User: The target is a DUF7674 family protein from Enterobacterales.

Target sequence: MKNSTTNYIRVFTEKSEYIKNAVNICLEYWSPEEAPLILLFASIGKALANQFDELSDTERELLFQHVEDGMLSNDDDLATAVATGLVESIVNASNGNDELWRRIEKKLGSESQKHAIAWRNFGQ

Starting nanobody, numbered sequentially: QVQLVESGGGLVQPGGSLRLSCAASGITLSDYNAGWYRQAPGKQRELVARSYTDGSTDYADSVKGRFTISRDNDKSTVYLQMNSLKPEDTAVYYCNIYRVDWEVIRIISSWGQGTQVTVSS

Folding the sequences together gives this model.
Amino acid sequence: MKNSTTNYIRVFTEKSEYIKNAVNICLEYWSPEEAPLILLFASIGKALANQFDELSDTERELLFQHVEDGMLSNDDDLATAVATGLVESIVNASNGNDELWRRIEKKLGSESQKHAIAWRNFGQ
Amino acid sequence: QVQLVESGGGLVQPGGSLRLSCAASGITLSDYNAGWYRQAPGKQRELVARSYTDGSTDYADSVKGRFTISRDNDKSTVYLQMNSLKPEDTAVYYCNIYRVDWEVIRIISSWGQGTQVTVSS
């Protein structure tokens, strides 16, 4: 795993115990093998969506800005993992719950929202 | 350096008991999850028991009710109490410790060299 990707994930784990626990579970499930990067990012996105209402407003702002920062990364591999792993899993976890999706959509940054809406429309 | 040394293995008759010990040096054991694994000849290594830092435990179905994992963090030692031993429990038993390294987002683990348990009449 590149240092830039490691640093990106670490910021999530420092800002949210929910996300730290999701990362822990994913790492333990794959141990002793490395967790696939896309699945690790999917675990983060799922945790964000599933715990959305348990997060404070401050946590939501910081975490969703961090998602947008990943979408805007100059590291193409990182930006791809955020888009296809993290953002798509947010959408998938909100499927069947339009009220949750509406609240999440309002917190997504511009690039995150564009990708999430496209993904959601594709899956319908 | 992290070192794990297993002891307490040996030859025992079916229905007997053994207590395995794993002395861990170079670590603060309370920061680590710990486990016992076993490997019989020609088979893959399999999980036997796990002790988590939160005090919870997990066991393979084949040993539930017969084996008990425990730890003494002050003595830096992990134990496996094995009761009602059967010939199919014959294997090399390995101690394992692991934790997440949050600086690199990876599992860090260490293994002992193993101790032989043989259950035979």

All structures and binding effects here are computed predictions, not measurements.

In the binder's CDR3, Glu103 makes a backbone hydrogen bond to the target's Arg10. With E103Y, would binding get stronger?

Advisor: No, predicted binding stays about the same. Tyr103 keeps the backbone bond and packs against Arg10, perhaps offsetting the lost charge attraction. The baseline is unchanged.

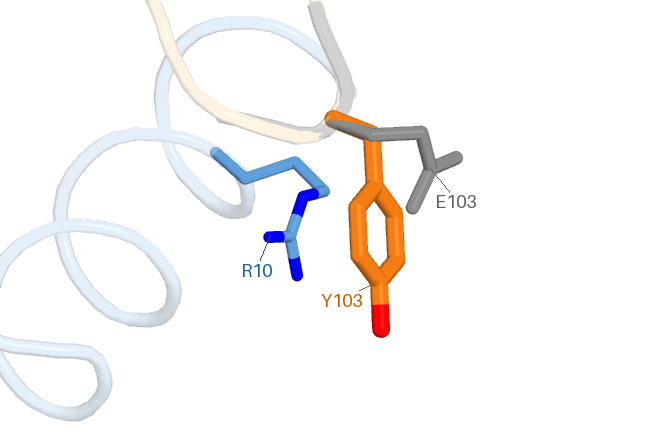
E103Y beside Arg10, with the old side chain gray, the new one orange and target residues blue. These views use one predicted model apiece and draw its polar contacts as dashes; some don't hold up in repeat predictions, and the text doesn't count them.

User: In CDR3, Tyr98 touches the target's Glu28; Trp102 its Thr13, Lys20, Val23 and Asn24; Ile105 its Ile9 and Arg10; and Ile107 its Leu27 and Ser31. Would binding suffer with Y98F/W102M/I105R/I107P?

Advisor: Yes, predicted binding suffers greatly, and no reliable pose emerges. Arg105 might repel the target's Arg10, and proline could distort the loop, but no swap is isolated.

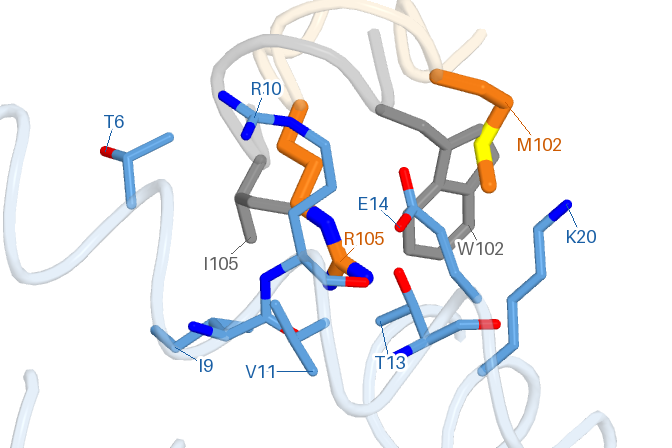
I105R and W102M laid onto the earlier pose, near target Ile9, Arg10, Thr13 and Lys20.

User: What happens to affinity with I107T alone, changing that contact with the target's Leu27 and Ser31?

Advisor: Predicted affinity rises sharply. Thr107 hydrogen-bonds to Ser31 and packs against Pro32 in a target loop. The binder's Tyr37 and Asn96 also reach Pro32, and its Arg50 bonds to Ser31's backbone. A small polar side chain probably lets this loop settle against the binder. This becomes the baseline.

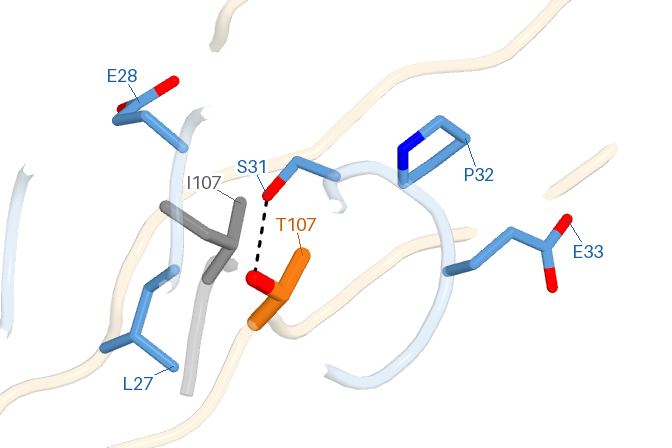
I107T with target Leu27, Ser31 and Pro32.

User: Thr53 in CDR2 has no steady contact, Val104 bonds through its backbone to the target's Thr6, Arg106 grazes Met1 and Leu27, and Thr107 holds Ser31 and Pro32. Is T53P/V104T/R106K/T107I a poorer binder?

Advisor: Yes, it is predicted to be much poorer. Ile107 returns to Leu27 and Ser31 without the hydrogen bond, while the other new residues make little or no contact. The binder's Asn96 and Tyr98 lose Pro32, and Tyr98 loses a bond to Glu28. Undoing the previous gain is a plausible cause.

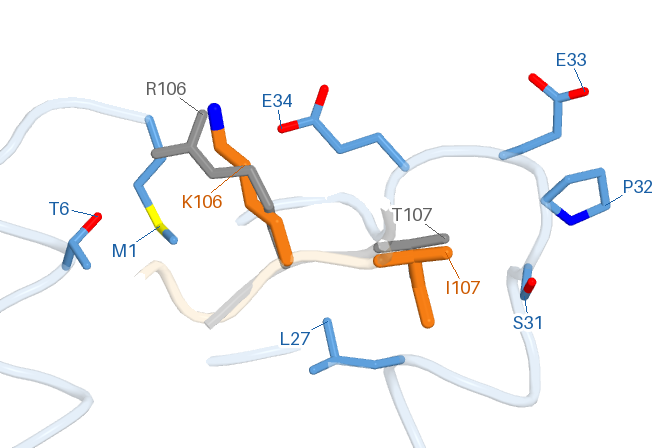
T107I and R106K with target Met1, Leu27, Ser31 and Glu34.

User: Tyr98 bonds to the target's Glu28 and packs against Ser31 and Pro32, while Ser109 in CDR3 brushes Pro32. Would you expect T53S/Y98W/T107R/S109E to destabilise the complex?

Advisor: Yes, it is likely destabilised. Ser53 and Trp98 have no steady partner, Arg107 lies against Leu27 and Glu28, and Glu109 bonds to Ser31. Salt bridges form from the binder's Arg50 to Glu28 and Glu103 to Arg10, but Tyr37, Arg50 and Asn96 release the target loop. The larger side chains may crowd it out.

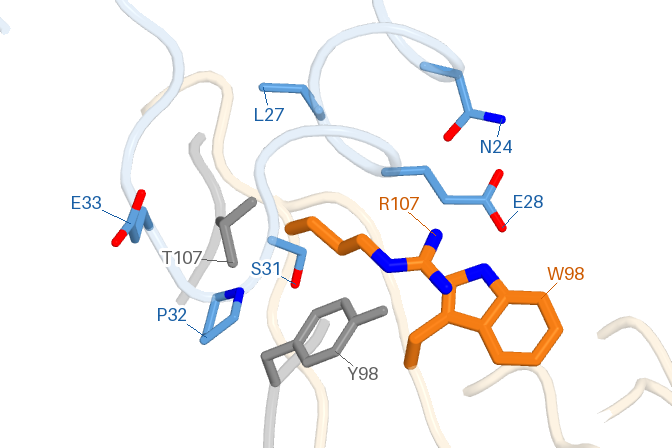
T107R and Y98W with target Leu27, Glu28, Ser31 and Pro32.

User: Glu103 still has its backbone bond to the target's Arg10. Would E103Y strengthen binding now that the baseline carries Thr107?

Advisor: No, it is predicted to weaken instead. Tyr103 again keeps the bond and packs against Arg10, and the binder's Ile105 gains Met1. These contacts don't explain the decline, but a neutral swap evidently need not stay neutral in another background.

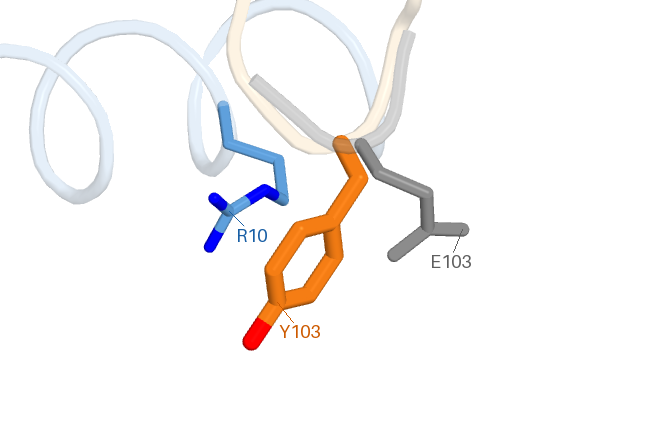
E103Y with target Arg10.

User: Tyr52 in CDR2 only skims the target's Glu28. Would binding suffer with Y52F/R106S/T107N/S109D, which also changes Thr107's contact with Ser31 and two marginal CDR3 contacts?

Advisor: Yes, it is predicted to suffer badly, with no dependable pose. Removing a positive charge and adding a negative one may be unfavorable near the target's Glu33 and Glu34, though the cause is unresolved.

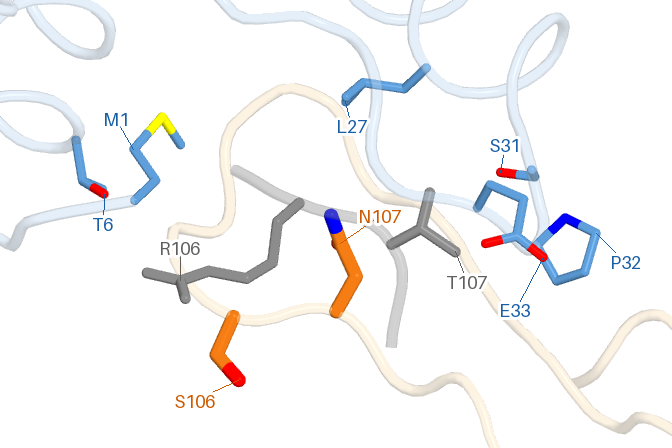
T107N and R106S laid onto the earlier pose, near target Met1, Ser31, Pro32 and Glu33.

User: Val100 in CDR3 rests on the target's Leu27. What does V100I do to affinity?

Advisor: Predicted affinity rises. Ile100 keeps Leu27 and also reaches Glu28, so its extra carbon probably fills space against this helix. It joins Thr107 in the baseline.

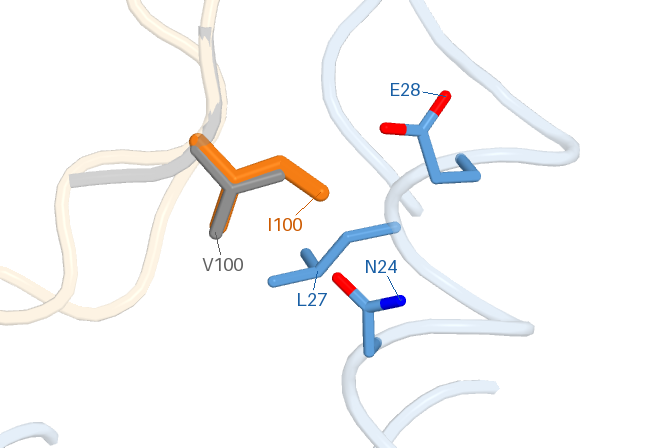
V100I with target Asn24, Leu27 and Glu28.

User: Ser109 now packs against the target's Pro32. Is the S109T variant a poorer binder?

Advisor: Yes, it is predicted to be poorer. Thr109 hardly reaches Pro32, and the binder's Thr107 stops packing against Ser31. The added methyl may disturb a close fit.

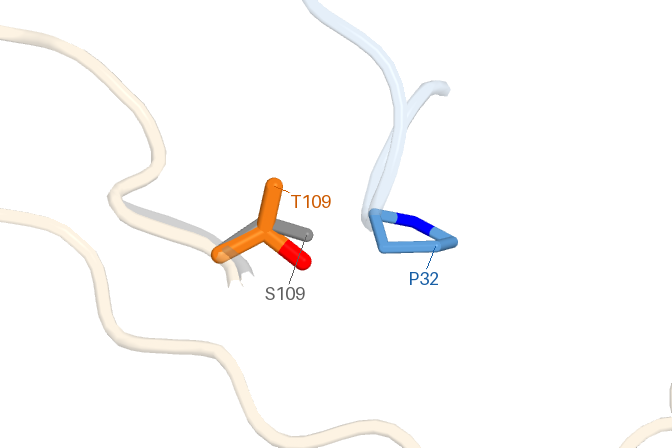
S109T with target Pro32.

User: Arg50 in CDR2 bonds to the backbone of the target's Ser31, and Trp102 covers Lys20, Val23 and Asn24. Arg106 remains peripheral, and Thr107 bonds to Ser31. Would R50Q/W102L/R106W/T107Y destabilise the complex?

Advisor: Yes, it is likely much less stable, and its pose is uncertain. Replacing both partners of Ser31, one with a bulky ring, could dislodge the target loop, but the swaps cannot be judged separately.

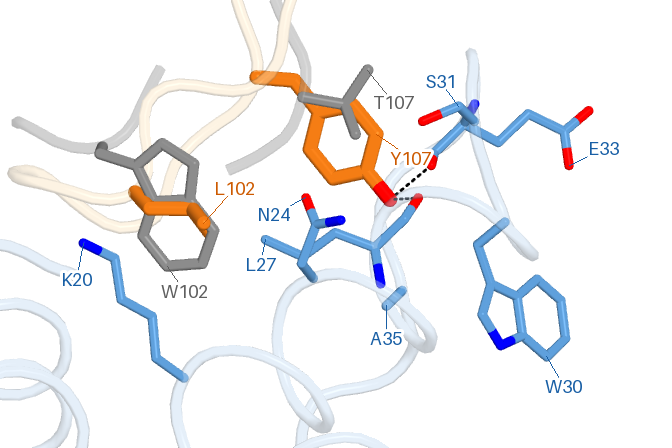
T107Y and W102L with target Lys20, Asn24, Leu27 and Ser31.

User: Tyr98 hydrogen-bonds to the target's Glu28 and packs against Glu28, Ser31 and Pro32. Would Y98H make binding stronger?

Advisor: No, predicted binding weakens greatly. His98 still bonds to Glu28 but packs only against Ser31, while the binder's Ile100 gains Asn24. The hydrogen bond alone seems insufficient, and tyrosine's size and shape probably matter too.

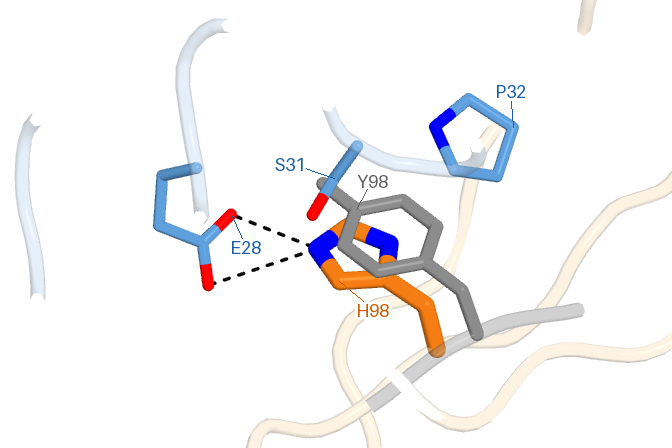
Y98H with target Glu28, Ser31 and Pro32.

User: Asn33 in CDR1 grazes the target's Glu28, Asn96 in CDR3 touches Pro32, Ile100 covers Leu27 and Glu28, and Glu103 bonds to Arg10. Would binding suffer with N33H/N96L/I100K/E103D?

Advisor: Yes, the predicted loss is large, and no trustworthy pose remains. A charged lysine against greasy Leu27 is one possible cause among these swaps.

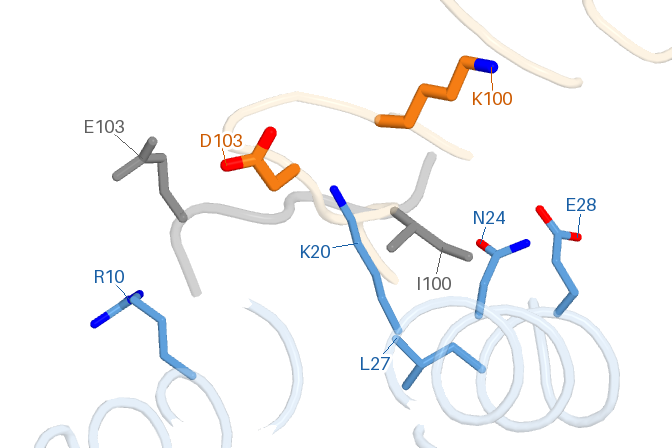
I100K and E103D laid onto the earlier pose, near target Arg10, Leu27 and Glu28.

User: Ile105 lies against the target's Thr6, Ile9 and Arg10. What happens to affinity with Y52E/I100P/W102R/I105E, which also alters the contacts with Leu27, Glu28 and the Lys20 patch?

Advisor: Predicted affinity falls steeply, without a convincing pose. Three hydrophobic CDR3 contacts give way to charges or proline, which probably undermines packing against the target's helices.

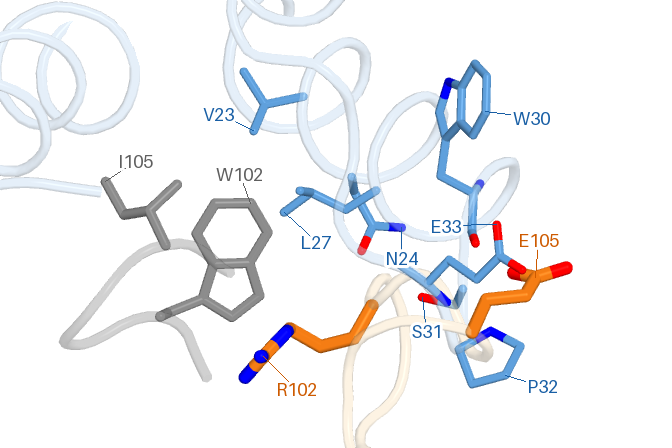
I105E and W102R laid onto the earlier pose, near target Val23, Asn24, Leu27 and Trp30.

User: Asn33 skims the target's Glu28, and Val104 skims Met1 and Thr6. Trp102 still covers Lys20, Val23 and Asn24, and Thr107 holds Ser31 and Pro32. Is N33S/W102L/V104L/T107N a poorer binder?

Advisor: No, it is predicted to be better and becomes the baseline. Asn107 keeps threonine's contacts and adds a bond to Glu33's backbone. Leu102 retains Lys20 and Asn24, while Ser33 and Leu104 stay marginal. The binder's Glu103 gains a salt bridge to Arg10 and Ile105 reaches Met1, although Tyr98 loses Pro32 and Ile100 loses Glu28.

The new polar contacts may explain the gain, but no swap can take sole credit. Asn107 and Leu102 each appeared in a much weaker variant earlier, so the accompanying swaps seem to matter.

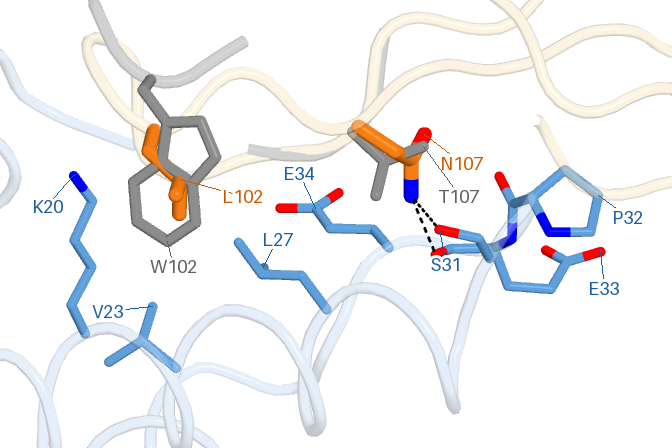
T107N and W102L with target Lys20, Val23, Ser31, Pro32 and Glu33.

User: Tyr98 still bonds to the target's Glu28 and packs against it and Ser31. Would you expect Y98E to destabilise the complex?

Advisor: Yes, it is likely strongly destabilised, with no credible pose. Glutamate removes the ring and probably repels Glu28.

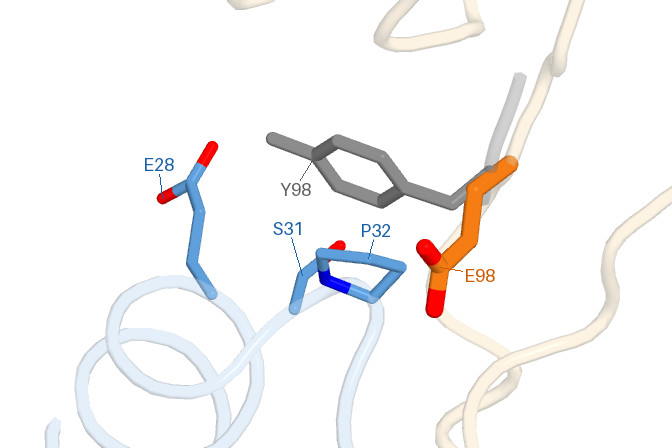
Y98E with target Glu28, Ser31 and Pro32.

User: Ile100 touches the target's Leu27, Leu102 touches Lys20 and Asn24, Leu104 grazes Met1 and Thr6, and Asn107 bonds to Ser31 and Glu33. Would I100V/L102W/L104T/N107I strengthen binding?

Advisor: No, predicted binding is far weaker. Val100 adds Asn24, Trp102 adds Thr13 and Val23, and Thr104 stays marginal. Ile107 packs against Leu27, Glu28 and Ser31 without either hydrogen bond, while the binder's Asn96 loses Pro32 and Tyr98 its bond to Glu28. Broader helix contact apparently cannot make up for a looser hold on the target loop.

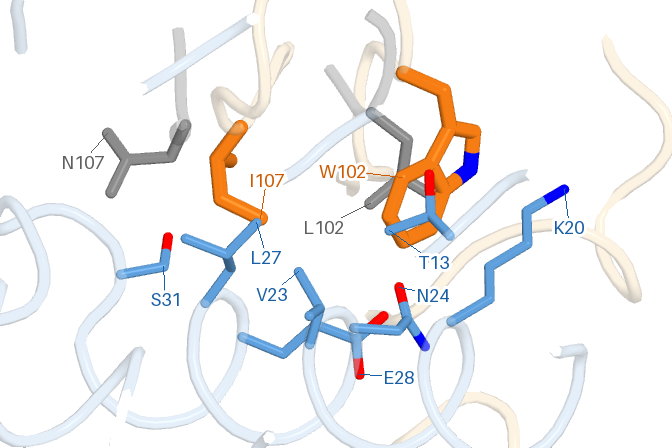
L102W and N107I with target Thr13, Lys20, Val23, Leu27 and Ser31.

User: Which design is best overall, and what does this target want?

Advisor: The best carries N33S/V100I/W102L/V104L/I107N. It is predicted to bind far better than the start, with a confidently modelled interface.

Final sequence: QVQLVESGGGLVQPGGSLRLSCAASGITLSDYSAGWYRQAPGKQRELVARSYTDGSTDYADSVKGRFTISRDNDKSTVYLQMNSLKPEDTAVYYCNIYRIDLELIRNISSWGQGTQVTVSS

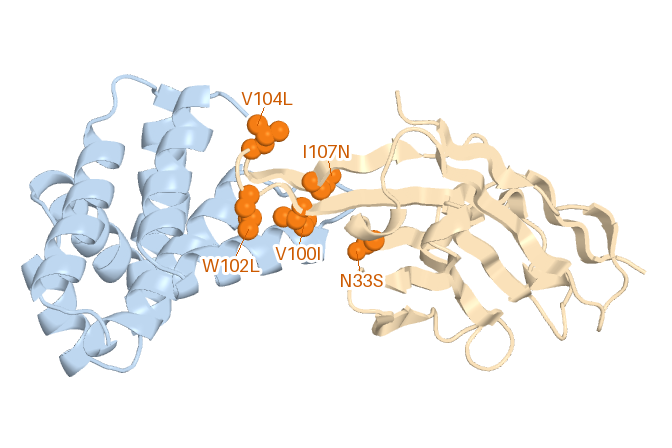
The final complex, with the target pale blue, the binder pale orange and side chains that differ from the start as orange spheres.

The predictions favor a close hold on the target's Ser31, Pro32 and Glu33. Binder position 107 suits a compact hydrogen-bonding side chain, threonine or asparagine. Around it, the binder's Arg50 bonds to Ser31's backbone, and Asn96 and the framework's Tyr37 and Trp111 pack against Pro32.

On the target's helices, they favor tyrosine at binder position 98 for Glu28 and isoleucine at 100 for Leu27. The best design also sets Leu102 against Lys20 and Asn24, Glu103 against Arg10, and Ile105 against Met1, Thr6, Ile9 and Arg10.

They disfavor histidine or glutamate at 98, isoleucine at 107 and threonine at 109. Bulky residues at 107, and charges or proline at the hydrophobic CDR3 contacts, also look risky, though that evidence comes only from combined swaps.